Student: The binder covers a stretch of helices and the C-terminal loop of an HTH araC/xylS-type domain-containing protein from an unclassified Chryseobacterium.

The target is: MSKEIGTDYQLIAAIQKHILQHKGTVSSKDLENFSGYSERHLERKFEDYLGISPKKYTNIIRLHYFLSLMNQGISKENLTTLSYRAGYSDQSHLIREFKKNIGLTPKQYVKTENKMAVNFIEL

The starting minibinder is: MAEAFRLLRRAMRLAEEIGASPRIRRKLEEGMRIVEELAAREADDDDDDDDDEEEARRRAMLSELRLEFIVLLARLRIERERQRRRQ

Predicted structure:
């Protein structure tokens, strides 16, 4: 517990991997417990090394996971089910994050039939 | 659009610096082609008859690629630091 301190690079690599393994379904508390460091400390180090916050990185990974579920033909499931499967608290939470990052609602996105970017990163 | 190009160029430079695998380089080259194609269509679509649906699609694709490039760039930065430590 008290011996999880490594170099800054090792800390950031471990946090990034942890977020990826959980497909973005981790909280700030989970990251604090995992690393042994405070949210503020992790935010500073993540910003220094990666140029984004852990929260923003986590949100991107979660949204990417949702996109992969939607594009794999699981899209026949309703948005509520997909939202929970991807780790969103409810459908409204998903729609807000999706529109903020993609610029469309999930319904509008499906109409574009966009599939090109989904396989770019294997998580 | 300009953001996606900037992230992609940064990722490509970093991938070359660290000697990234052929698979990573092919993914970056594919991303470059997609972004260039989307940019070329935007430049050629000065017609008032362009439908809003196609413009929305282009913006969504660029936004997706931007997110993918952010994640990829983060992974490449971690690998660069890993290599620097093993010198």
């Amino acid at each position: 517990m008290s011996k999880e301190i490594g170099t800054d690079y090792q800390l950031i690599a471990a946090i990034q991997k942890h977020i990826l393994q959980h497909k973005g379904t981790v909280s700030s508390k989970d990251l604090e417990n995992f690393s042994g460091y405070s949210e503020r400390h992790l935010e500073r180090k993540f910003e220094d090394y990666l140029g984004i916050s852990p929260k923003k990185y986590t949100n991107i990974i979660r949204l990417h996971y949702f996109l992969s579920l939607m594009n794999q033909g699981i899209s026949k499931e309703n948005l509520t089910t997909l939202s929970y499967r991807a780790g969103y608290s409810d459908q409204s939470h998903l729609i807000r994050e999706f529109k903020k990052n993609i610029g469309l609602t999930p319904k509008q996105y499906v109409k574009t039939e966009n599939k090109m970017a989904v396989n770019f990163i294997e998580l | 659009m300009a953001e996606a190009f900037r992230l992609l160029r940064r990722a490509m430079r970093l991938a070359e610096e660290i000697g990234a695998s052929p698979r990573i380089r092919r993914k970056l080259e594919e991303g470059m082609r997609i972004v260039e194609e989307l940019a070329a269509r935007e430049a050629d679509d000065d017609d008032d008859d362009d439908d809003d649906e196609e413009e929305a699609r282009r913006r969504a694709m660029l936004s997706e690629l931007r997110l993918e490039f952010i994640v990829l760039l983060a992974r490449l930065r971690i690998e660069r630091e890993r290599q620097r430590r093993r010198q």

Tutor: Every structure and binding verdict here comes from computation, not measurement. I'll label target residues as such; all others are the binder's.

Student: Briefly: p.Ile34Lys + p.Ala56Phe and binding? Ile34, in helix 2, has no stable contact; Ala56, in helix 3, grazes target Leu104.

Tutor: No predicted effect, so the parent sequence, our best so far, stays. Lys34 grazes target Ala117 and Phe56 rests on target Leu104, but Glu68 loses target Ile121, perhaps cancelling any gain.

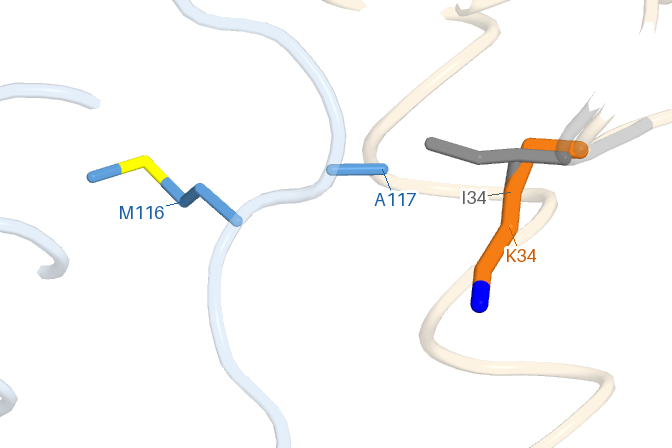
Here p.Ile34Lys appears with the old side chain gray, the new orange, and target Met116 and Ala117 blue. Here and below, any dashes link polar atoms that lie close in one sampled model; some don't hold up in repeat predictions, and the text doesn't count them.

Student: What happens with p.Leu67Phe + p.Arg82Glu in helix 3? Leu67 touches target Ile60 and Asn101, and Arg82 target Tyr9.

Tutor: Predicted binding deteriorates, so both are dropped. Phe67 meets target Ile60, Leu63 and Ile102, while Glu82 leaves target Tyr9. Either the ring's bulk or that lost contact could be responsible.

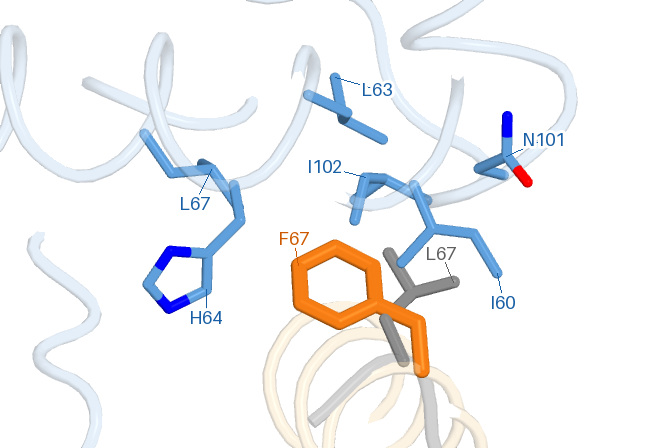
This shows p.Leu67Phe beside target Ile60, Leu63 and Ile102.

Student: Asp50, in a loop, lacks a steady partner; Ile78, in helix 3, touches target Tyr9, Ile12, Ala13, Gln16 and Leu50. True or false: p.Asp50Gly + p.Ile78Leu weakens binding.

Tutor: False; predicted binding improves, and this becomes the parent sequence. Gly50 gains no partner and Leu78 keeps the same ones, so contacts don't explain it.

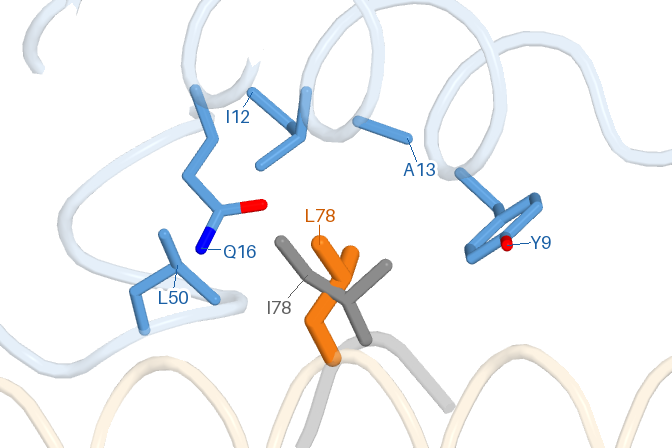
Target Ile12, Ala13 and Leu50 surround p.Ile78Leu.

Student: Is p.Lys27Glu + p.Leu78Ala favourable? Lys27, in helix 2, lies against target Phe120, and Leu78 fills that same patch around target Leu50.

Tutor: No, it is predicted to be strongly unfavourable and is discarded. No reliable bound arrangement emerges. Alanine may be too small for that largely hydrophobic patch, though the charge reversal could contribute.

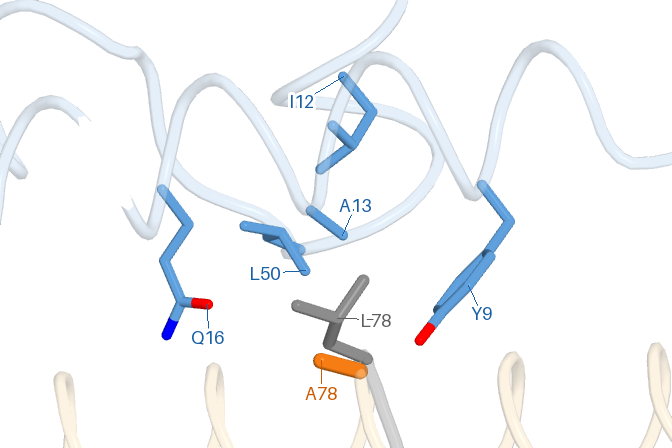
Overlaid on the parent's pose, p.Leu78Ala appears beside target Ile12 and Leu50.

Student: In helix 3, Glu64 hydrogen-bonds to target Tyr109, Asn114 and Ala117; Ala74 touches target Leu50 and Tyr57. Briefly: p.Glu64Val + p.Ala74Phe?

Tutor: It impairs modelled binding; neither is kept. Val64 touches target Leu67 and Tyr109, and Phe74 adds target Gln16 and Phe46. Valine's lack of polar groups, or crowding by the ring, may outweigh the new packing.

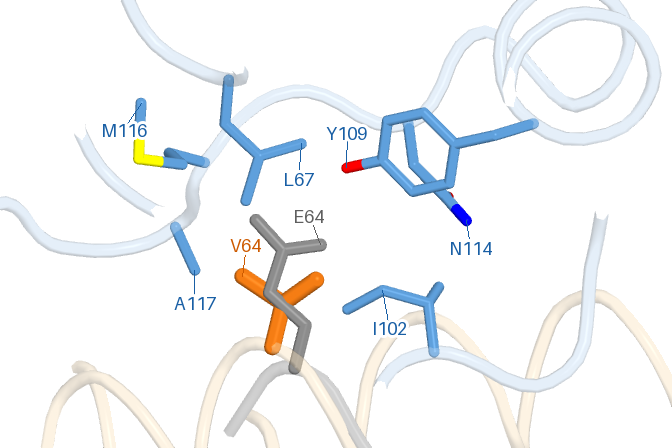
This shows p.Glu64Val near target Tyr109 and Asn114.

Student: What happens with p.Leu67Asp + p.Glu68Gln? Leu67 touches target Ile60 and Asn101; neighbouring Glu68 hydrogen-bonds to target His64 and touches target Phe120 and Ile121.

Tutor: Predicted binding improves, giving a new parent sequence. Asp67 takes over bonding to target His64, Gln68 bonds to target Phe120's backbone, and Arg66 to target Asn101. Unlike glutamate, glutamine can donate hydrogen bonds, which may suit that loop.

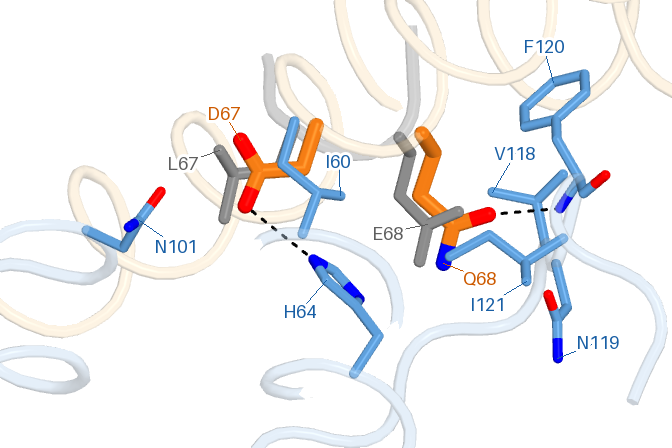
Target His64 and Phe120 accompany p.Leu67Asp + p.Glu68Gln.

Student: Arg23, in helix 2, forms a salt bridge with target Glu122; Val71, in helix 3, touches target Tyr57, Ile61 and Ile121. True or false: p.Arg23Leu + p.Val71Ala weakens binding.

Tutor: False; it is predicted to bind about equally, and the parent sequence stands. The bridge goes and Ala71 retains only target Ile121, but new contacts, including Leu28 against target Phe120, may compensate.

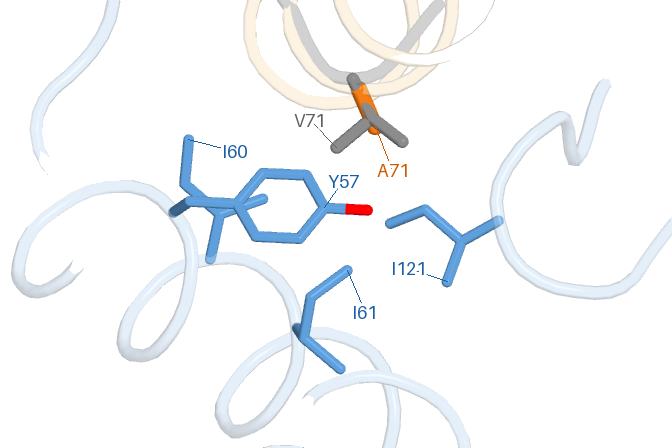
This shows p.Val71Ala with target Tyr57, Ile61 and Ile121.

Student: Is p.Ile70Phe + p.Arg82Phe favourable? These helix 3 residues touch target Ile60 and Tyr9, respectively.

Tutor: Neutral in the prediction, and not adopted. Both rings keep those partners, and Phe70 adds target Ile52 and Lys56. Val71 loses target Ile61, possibly offsetting that.

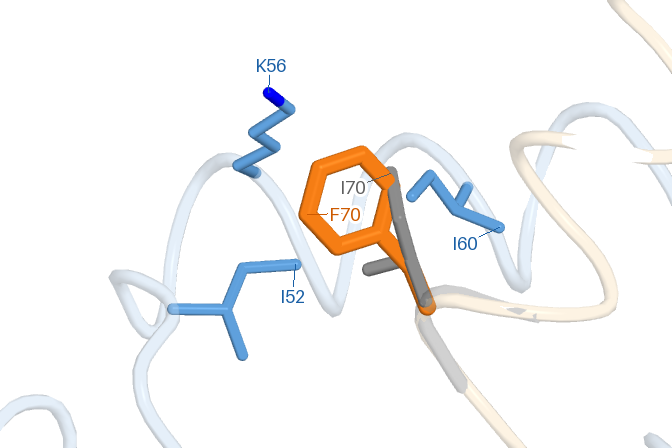
Target Ile52, Lys56 and Ile60 border p.Ile70Phe.

Student: Lys27 now hydrogen-bonds to target Asn119, touches target Phe120 and pairs with target Glu122; Ala56 grazes target Leu104. Briefly: p.Lys27Asp + p.Ala56Ser?

Tutor: No computed effect, so neither stays. Ser56 grazes the same spot and Asp27 keeps only target Phe120, suggesting lysine's polar contacts are dispensable.

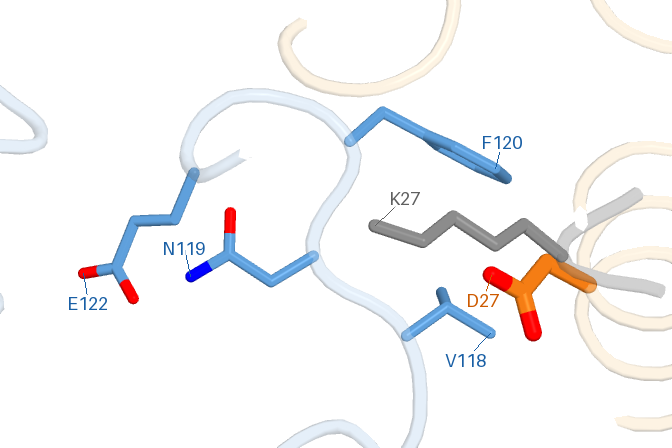
This shows p.Lys27Asp near target Asn119, Phe120 and Glu122.

Student: What happens with p.Lys27Arg + p.Val71Leu, replacing that same lysine and the valine against target Tyr57, Ile61 and Ile121?

Tutor: Binding is expected to stay level; the parent sequence remains. Arg27 touches target Phe120 and Leu123, and Leu71 adds target Ile60. Position 71 seems to tolerate several aliphatic sizes.

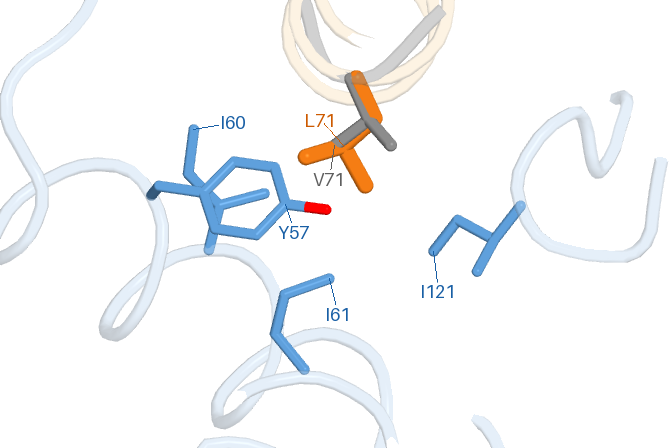
Target Tyr57, Ile60, Ile61 and Ile121 surround p.Val71Leu.

Student: Glu64 hydrogen-bonds to target Tyr109; Leu78 touches target Tyr9, Ala13 and Leu50. True or false: p.Glu64Arg + p.Leu78Gln weakens binding.

Tutor: True, predicted binding is far weaker, and both are rejected. Arg64 keeps that bond. Gln78 bonds to target Gln16 and Tyr49, but it and Arg77 both lose target Leu50. As with alanine, lost hydrophobic packing at 78 is a plausible cause, though not isolated.

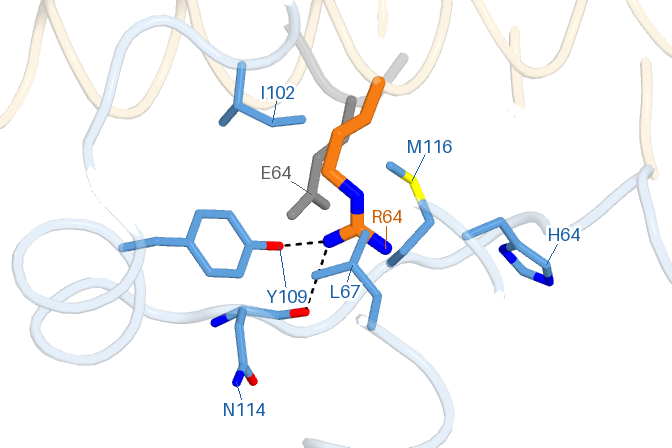
This shows p.Glu64Arg beside target Tyr109, Asn114 and Met116.

Student: Is p.Ser63Tyr + p.Glu64Tyr favourable? Ser63 touches target Ile102, and Glu64 target Leu67, Tyr109 and Met116.

Tutor: This round is predicted neutral, so nothing carries forward. Tyr63 adds target Asn101, while Tyr64 hydrogen-bonds to the backbone of target Val118 instead of target Tyr109, perhaps an even trade.

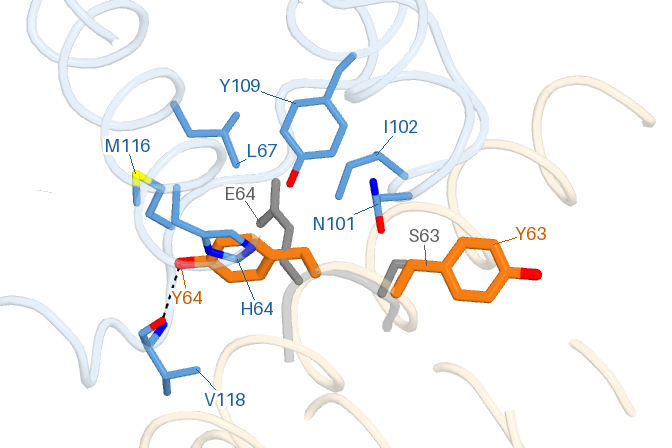
Target Asn101, Ile102 and Val118 accompany p.Ser63Tyr + p.Glu64Tyr.

Student: Gly31, in helix 2, has no lasting contact; Asp67 engages target Ile60 and His64. Briefly: p.Gly31Ser + p.Asp67Leu?

Tutor: No predicted effect; the parent sequence holds. Ser31 brushes target Val118 and Phe120, and Leu67 keeps only target Ile60. Restoring leucine apparently costs little, hinting that Gln68 matters more in the earlier gain.

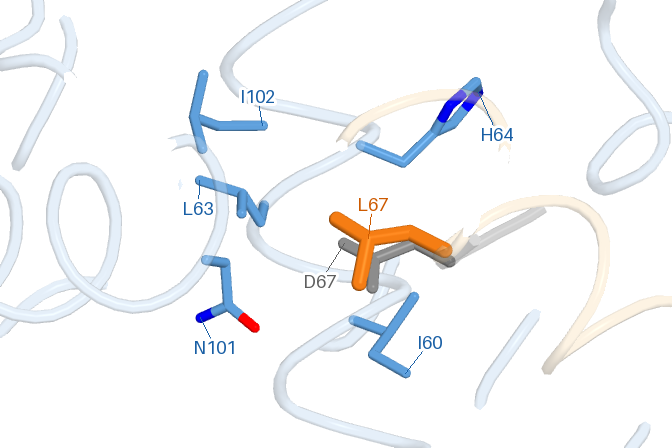
This shows p.Asp67Leu near target Ile60 and His64.

Student: What happens with p.Arg57Lys + p.Ala60Glu? In helix 3, Arg57 touches target Thr112, and Ala60 target Leu104.

Tutor: Predicted binding deteriorates sharply, so both go. Lys57 keeps its partner, while Glu60 adds target Ile102 and Tyr109 and bonds to target Asn114. Burying a charge among mostly hydrophobic neighbours may cost more than that bond repays.

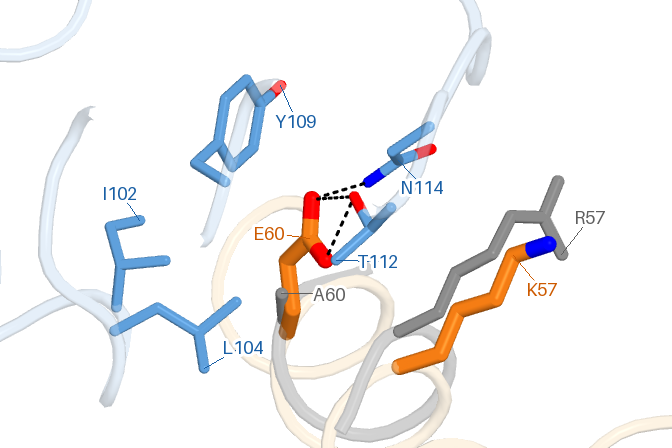
Target Leu104, Tyr109 and Thr112 border p.Arg57Lys + p.Ala60Glu.

Student: Ala74 touches target Leu50 and Tyr57; adjacent Arg75 bonds to target Phe120's backbone and pairs with target Glu122. True or false: p.Ala74Met + p.Arg75Leu weakens binding.

Tutor: False; modelled binding is about the same, and neither is retained. Met74 adds target Phe46 and Ile52, and Leu75 meets target Gln16, so packing may replace the lost polar contacts.

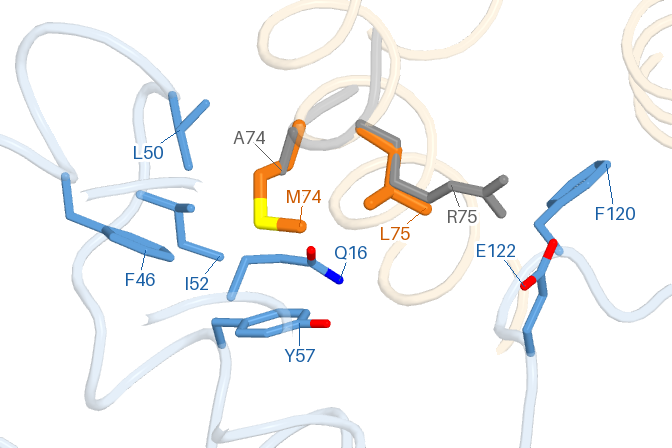
This shows p.Ala74Met + p.Arg75Leu with target Gln16, Phe46 and Glu122.

Student: Is p.Met1Ser + p.Ala74Val favourable? Met1, at the N-terminus, has no regular partner; Ala74 still touches target Leu50 and Tyr57.

Tutor: Yes, predicted favourable, and it becomes the parent sequence. Ser1 gains no partner, Val74 touches only target Tyr57, and Leu78 regains target Gln16. Valine may seat the helix better, but contacts don't settle the cause.

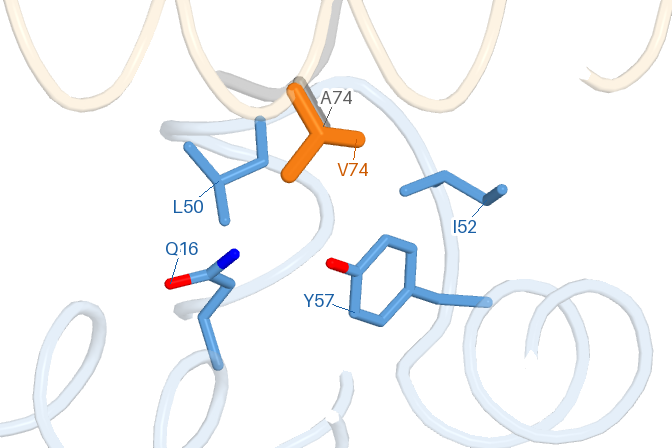
Target Gln16, Leu50 and Tyr57 surround p.Ala74Val.

Student: Which design is best overall?

Tutor: That one, carrying p.Met1Ser + p.Asp50Gly + p.Leu67Asp + p.Glu68Gln + p.Ala74Val + p.Ile78Leu. Its predicted binding is far better than the start's, with a confidently modelled interface.

Its sequence is: SAEAFRLLRRAMRLAEEIGASPRIRRKLEEGMRIVEELAAREADDDDDDGDDEEEARRRAMLSELRDQFIVLLVRLRLERERQRRRQ

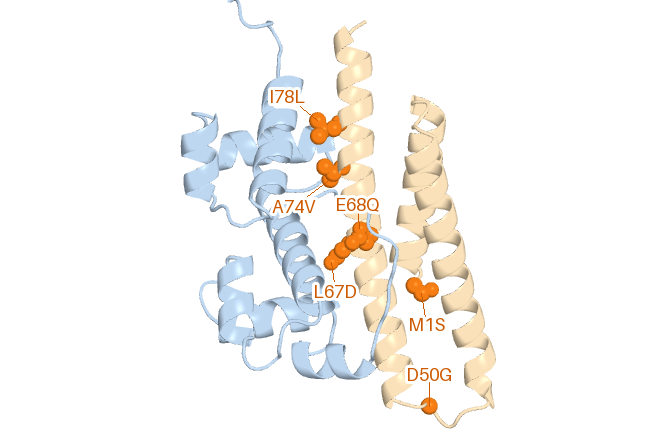
The final complex shows the target pale blue, the binder pale orange, and changed side chains as orange spheres.

Student: What does this target want from a binder?

Tutor: The predictions favour an interface carried by helix 3: leucine at 78 against target Ile12, Ala13 and Leu50, compact valine at 74 against target Tyr57, and small alanine at 60 against target Leu104. Between them, they favour glutamine at 68 for the target loop's backbone, and a hydrogen-bonding glutamate or tyrosine at 64. Position 67 accepts aspartate or leucine, while 70 and 71 tolerate different hydrophobic side chains.

They argue against shrinking 78 or making it polar, placing glutamate at 60, or assuming that more contacts mean better binding. Since the substitutions come in pairs, each single-position preference remains an inference.